Shaping an antibody Fv against a NIPSNAP domain

A leucine stands out from a helical stretch of the target, a hydrophobic side chain among acidic and basic neighbours. The target is a NIPSNAP domain-containing protein from Bacteroidota, and the binder is an antibody Fv. All structures here are computed, and each change in binding reflects a model's assessment of the interface rather than a measurement.

Target sequence: MDLKNGKINNIFHKPETLKQEVKSYKNVKMMIEIRIYKLKKGTSQEYKKVFTQESLPMLRRWSVNVIAYGFSLDDEDTFYLIRGYKDLDDRQQSQDAFYGSDEWRLGPREAIIACIESYNVMIVEADIDLFKKSFSLLT

Starting Fv: VH: QVQLKQSGPGLVAPSQSLSITCTVSGFSLTEHLFSWVRQPPGKGLEWLGVITNKERTYYNSALKSRLTISKDNSKSQVFLKMNSLQSEDTARYYCASRLIMSDTWKYWGQGTSVTVSA VL: DVLMTQSPLSLPVSLGDQASISCRSSQSISSDFDRGYLEWYLQKPGQSPKLLIYKTSSRFSGVPNRFSGSGSGTDFTLKISRVEAEDLGVYYCFQILGGQFTFGGGTKLEIK

Binder residues carry H: for the heavy chain or L: for the light chain, and target residues have no prefix. Numbering is sequential along each chain.

In the starting model, that leucine, L106, lies against H:L33 and L:F101. Nearby, H:R56 pairs with E54 and H:R98 with D102. CDR-L1 reaches across the helices to the strand residues R35, Y37 and Y119. Each mutant is made from, and compared with, the best design so far, called the parent.

In the prediction, L:D34Q appears to compromise binding severely. The original aspartate, in CDR-L1, rests against R109 and forms a salt bridge with it. The mutant cannot be placed reliably on the target, so its contacts are unknown. One possibility is that the longer glutamine fits poorly beside R109.

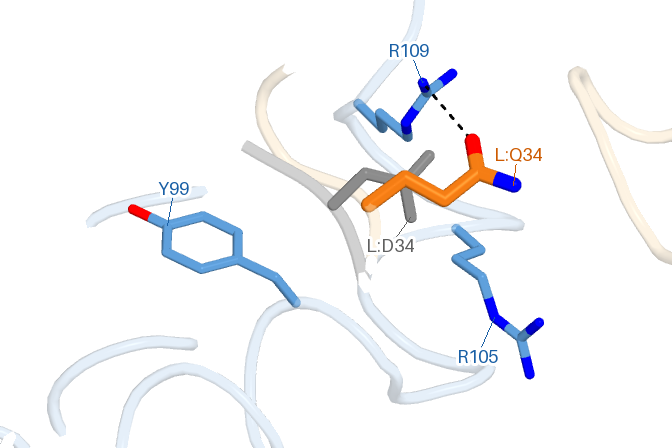
L:D34Q beside Y99, R105 and R109, with the old side chain in gray, the new one in orange and target residues in blue. The close-ups each come from a single predicted structure, whose polar contacts are dashed; a bond that most other predictions lack is treated as absent in the text.

The triple mutant L:D32F/L:D34S/L:R35P is a predicted regression from the parent. It replaces three CDR-L1 side chains that make polar contacts: L:D32 hydrogen bonds to Y119, L:D34 pairs with R109, and L:R35 pairs with D96. No dependable model of the complex emerges, and the loss cannot be assigned to any one mutation.

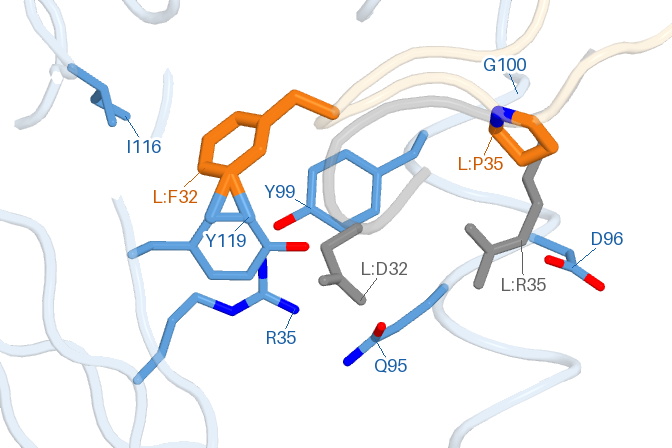
L:R35P and L:D32F with target residues R35, Q95, D96, Y99 and Y119.

For H:N53Y/L:I29L/L:F101R, predicted binding improves relative to the parent. The first two positions, in CDR-H2 and CDR-L1, make no persistent contact before or after. In CDR-L3, a phenylalanine resting on L106 becomes an arginine that forms a salt bridge with D102, despite the positive charge of R105 nearby. H:Y58 also gains packing and a hydrogen bond at L106, and L:I96 settles against R105. The salt bridge is a plausible contributor, although this mutant does not isolate it. All three mutations carry forward.

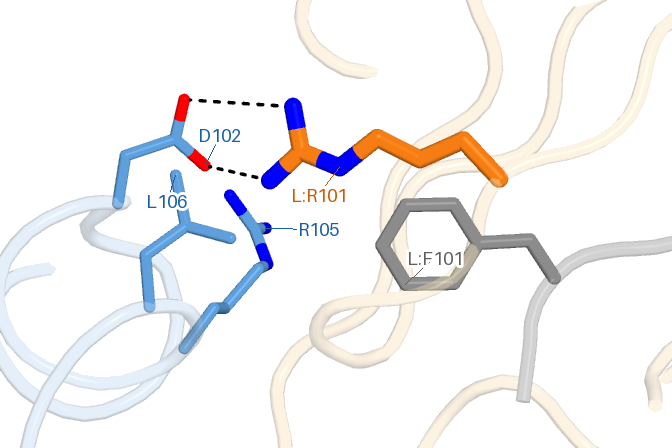
L:F101R with D102, R105 and L106.

L:F33L is predicted to leave binding about unchanged. The CDR-L1 phenylalanine sits among Y37, W104, I113, I116 and Y119, with its backbone hydrogen bonded to W104. Leucine retains only Y37, I116 and Y119. Neighbouring hydrogen bonds to Y119 and Y99 disappear, while L:D32 gains a salt bridge with R91 that may offset the losses. The parent keeps its phenylalanine.

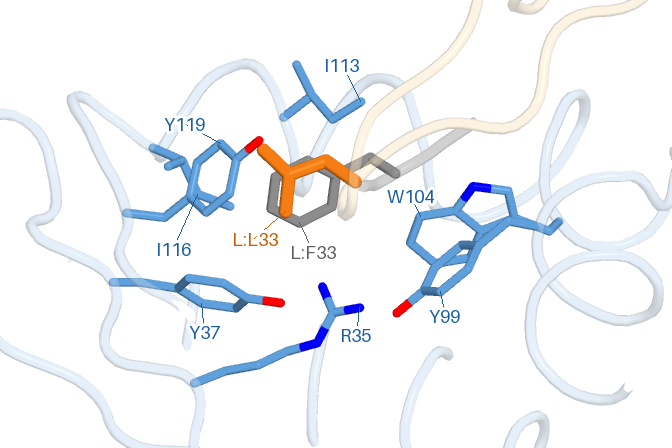
L:F33L among Y37, W104, I113, I116 and Y119.

With L:L97F, the Fv is computed to bind more strongly than the parent. The CDR-L3 leucine only grazes R105 and R109, and phenylalanine grazes R109 alone. Elsewhere, H:Y58 and L:G99 lose their contacts with E110. These changes do not explain the gain. The mutant becomes the parent.

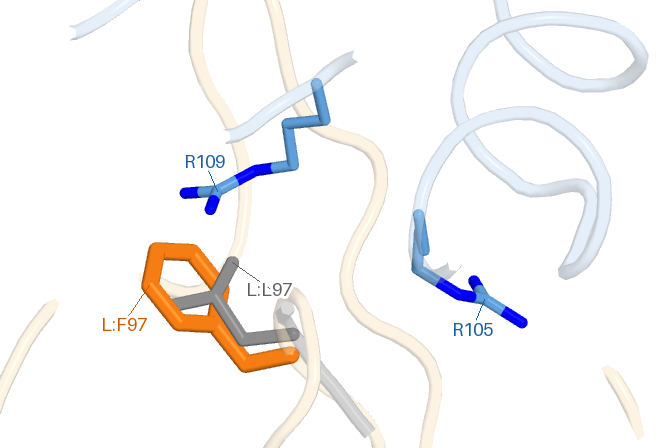
L:L97F near R105 and R109.

On this new parent, L:F33L leaves the Fv a weaker binder in the model. Leucine keeps the backbone hydrogen bond to W104 and lies against Y37, I113 and Y119, but gives up packing with W104 and I116. L:R35 gains a contact with G100, and this time no bridge to R91 forms. The smaller side chain probably fills the hydrophobic pocket less well, and it is not kept.

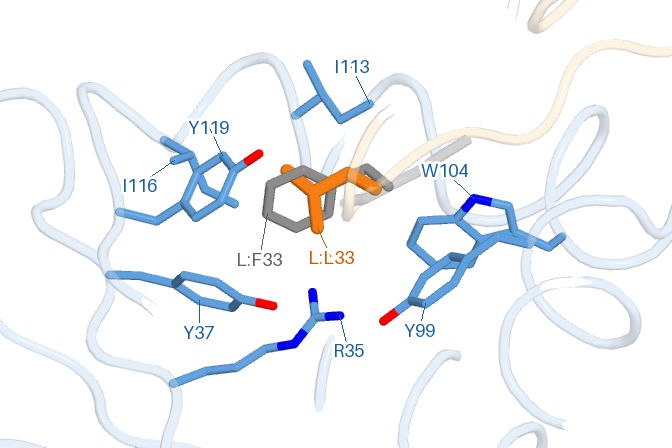
L:F33L with the surrounding Y37, W104, I113, I116 and Y119.

L:F33V appears to compromise predicted binding greatly. Valine merely brushes Y37, Y99, W104 and I113, and the backbone hydrogen bond to W104 is gone. So are the hydrogen bonds from L:D32 to Y119 and from L:Y37 to the D96 backbone. A short, branched side chain seems unable to reach across the pocket or steady the loop around it. The parent stands.

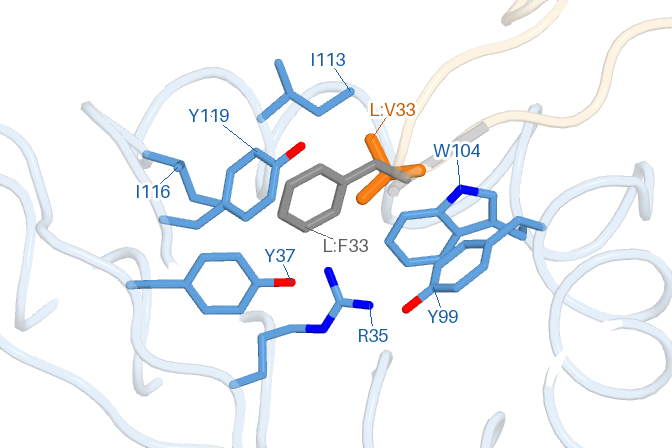
L:F33V with Y37, Y99, W104 and I113.

Taken alone, L:R35P registers no clear change from the parent in predicted binding. Arginine lies along Q95, D96 and Y99, forms a salt bridge with D96, and makes backbone hydrogen bonds to Y99 and R105. Proline offers only packing, against D96, Y99 and G100. New polar contacts may compensate, as H:Y53 reaches E103 and both L:D34 and L:I96 bond to R105. The arginine is retained.

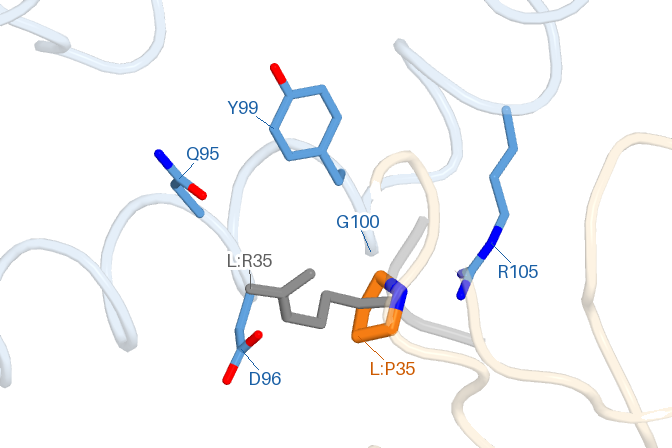
L:R35P alongside Q95, D96, Y99, G100 and R105.

For L:D34T, the prediction is improved binding relative to the parent. Threonine exchanges the salt bridge with R109 for a hydrogen bond and packs against both R105 and R109. A negative charge is therefore dispensable here. Set beside the glutamine result, this suggests that a compact polar group suits the space by the two arginines, where threonine's methyl group may add useful packing. The mutation carries forward.

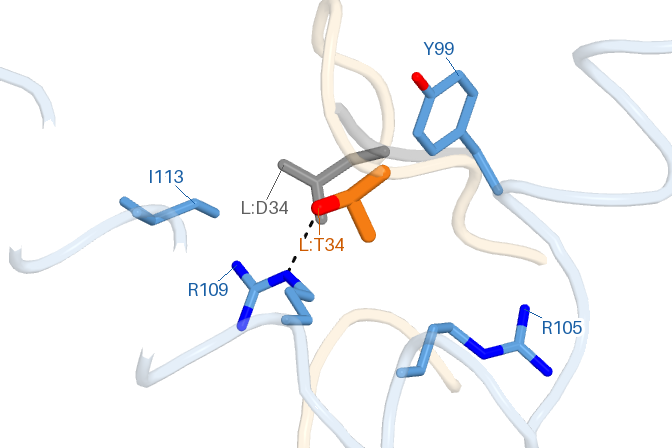
L:D34T with Y99, R105, R109 and I113.

H:R56S sharply weakens modelled binding. The CDR-H2 arginine forms a salt bridge with E54, lies against G107 and hydrogen bonds to its backbone. Serine does none of this and only skims L106. Both length and positive charge are probably needed to span these two parts of the target, and the arginine stays.

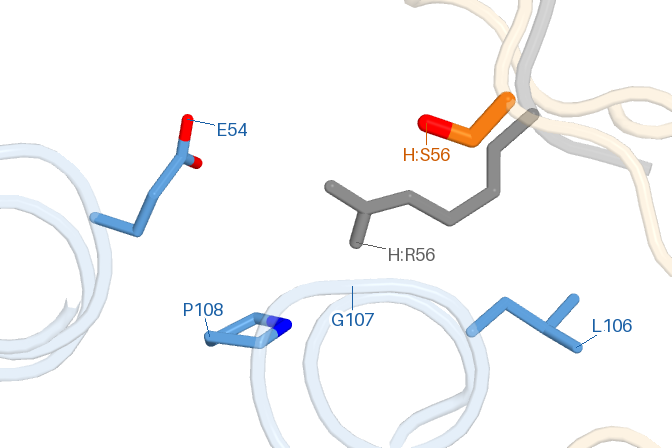
H:R56S with E54, L106, G107 and P108.

The Fv carrying L:S31D is expected to bind more strongly than the parent. Neither serine nor aspartate makes a lasting target contact from this CDR-L1 position, so the contacts offer no explanation. An effect on loop shape or longer-range electrostatics is possible. This mutant becomes the parent.

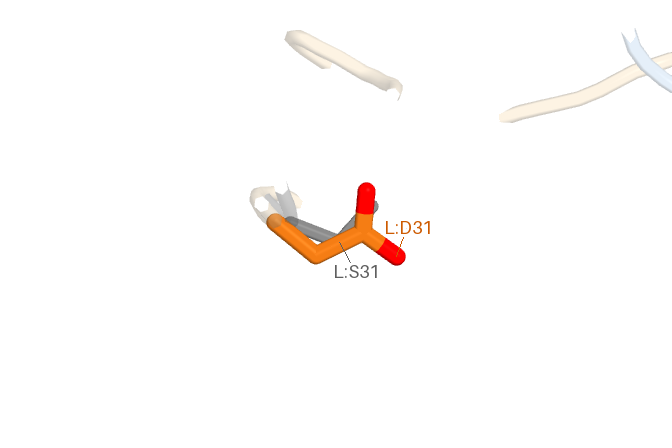
L:S31D, with no target residue close enough to be drawn.

L:G36D leaves the Fv a far weaker binder by prediction. The CDR-L1 glycine makes only glancing contact with R105, and the mutant yields no trustworthy bound structure. Glycine may provide room, or a backbone conformation, that aspartate cannot, even with a positive residue nearby. The glycine is kept.

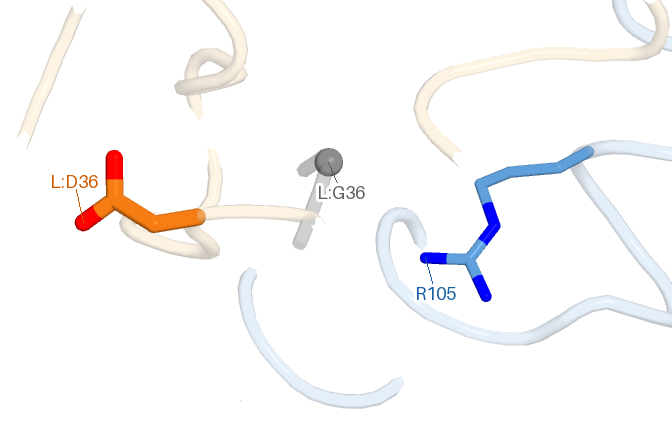
L:G36D near R105, with the mutant laid onto the parent's pose.

In the model, H:M101L appears to be neutral for binding. The CDR-H3 methionine rests against W62, whereas leucine scarcely reaches W62 or E103. The adjacent H:I100 gains packing with D102 and E103, which may balance the loss. The parent is unchanged.

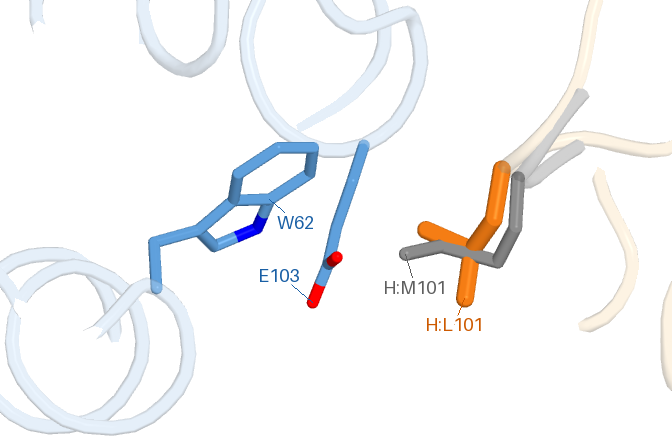
H:M101L beside W62 and E103.

L:R101Y is a step back from the parent in computed binding. Tyrosine preserves the packing against L106 and removes the like charge near R105, but loses the salt bridge with D102. This single mutation supports the inference that arginine contributes through that bridge, and that the attraction outweighs any repulsion from R105. Arginine remains.

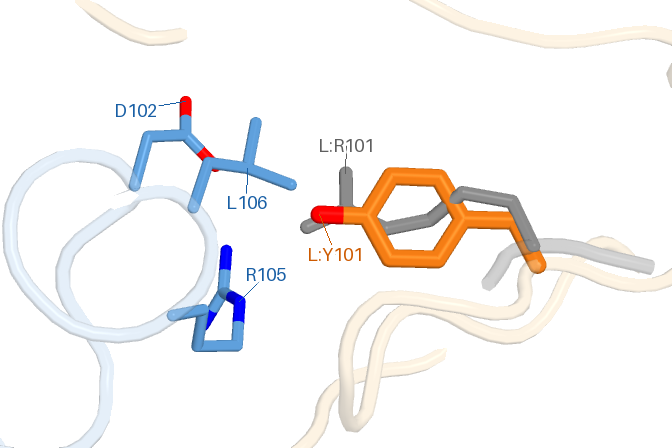
L:R101Y with D102, R105 and L106.

For L:F33L on the parent that now includes L:D34T and L:S31D, predicted binding is weakened. Leucine contacts Y99 and I113 and keeps the backbone hydrogen bond to W104, but loses Y37, I116 and Y119. L:D32 trades its hydrogen bonds to the target's R35 and Y119 for a salt bridge with R35, and L:Y37 loses its bond to D96. Leucine sits differently in each background, which suggests that the aromatic ring holds the loop in place more reliably. Phenylalanine stays.

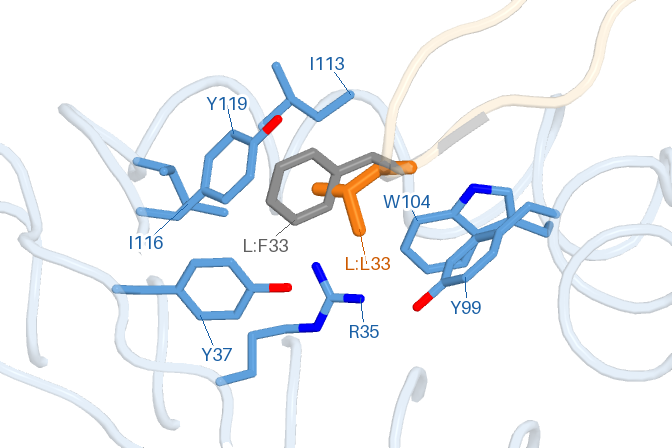
L:F33L among Y37, Y99, W104, I113, I116 and Y119.

H:L33N/H:K54T/L:D32L is predicted to weaken binding greatly. In CDR-H1, asparagine adds a hydrogen bond to D102 but loses the leucine's packing against L106. In CDR-H2, threonine removes a positive charge near R61 and makes no stable contact. In CDR-L1, leucine lies against Y37, I116 and Y119 but forfeits the hydrogen bonds to R35 and Y119, and the adjacent L:F33 loses its bond to W104. Reduced cover for L106 and lost hydrogen bonds are both plausible causes, and they cannot be separated here. None of the three is kept.

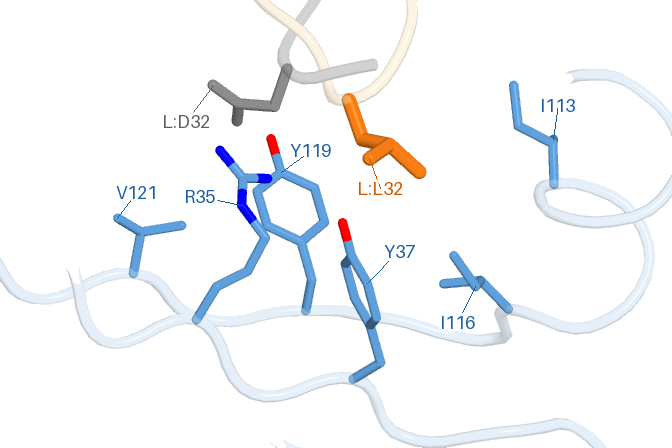
L:D32L with target residues R35, Y37, I113, I116, Y119 and V121.

The best design overall carries H:N53Y/L:I29L/L:S31D/L:D34T/L:L97F/L:F101R. It is predicted to bind far better than the starting Fv, and its interface is modelled with confidence.

Final Fv: VH: QVQLKQSGPGLVAPSQSLSITCTVSGFSLTEHLFSWVRQPPGKGLEWLGVITYKERTYYNSALKSRLTISKDNSKSQVFLKMNSLQSEDTARYYCASRLIMSDTWKYWGQGTSVTVSA VL: DVLMTQSPLSLPVSLGDQASISCRSSQSLSDDFTRGYLEWYLQKPGQSPKLLIYKTSSRFSGVPNRFSGSGSGTDFTLKISRVEAEDLGVYYCFQIFGGQRTFGGGTKLEIK

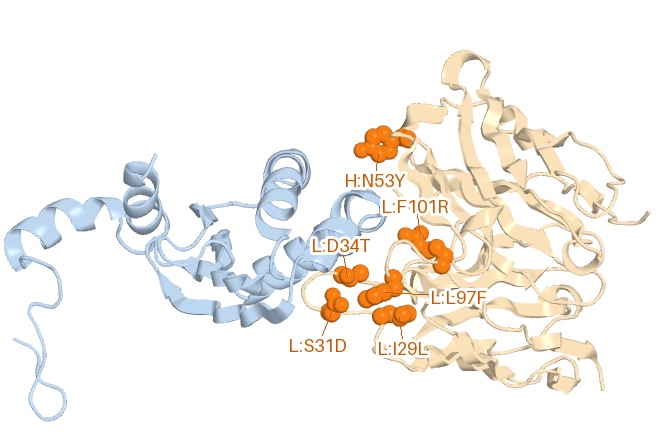
The whole final complex, with the target in pale blue, the binder in pale orange and side chains that differ from the start as orange spheres.

Against this target, the predictions favor hydrophobic packing flanked by well-placed charges. They prefer an aromatic ring at L:F33, among Y37, I113, I116 and Y119, and long basic side chains at H:R56 and L:R101, reaching E54 and D102. Beside R105 and R109 they prefer the compact, polar L:T34. The best model also surrounds L106 with H:L33, H:V50, H:T52 and H:Y58 and keeps the hydrogen bonds of L:D32, although none of these positions is tested alone. L:D31 and L:F97 are favored for reasons the contacts do not reveal, while proline is tolerated in place of L:R35 and leucine in place of H:M101. The predictions argue against shrinking L:F33 or H:R56, removing the charge of L:R101, putting glutamine at light-chain position 34, or replacing L:G36 with aspartate.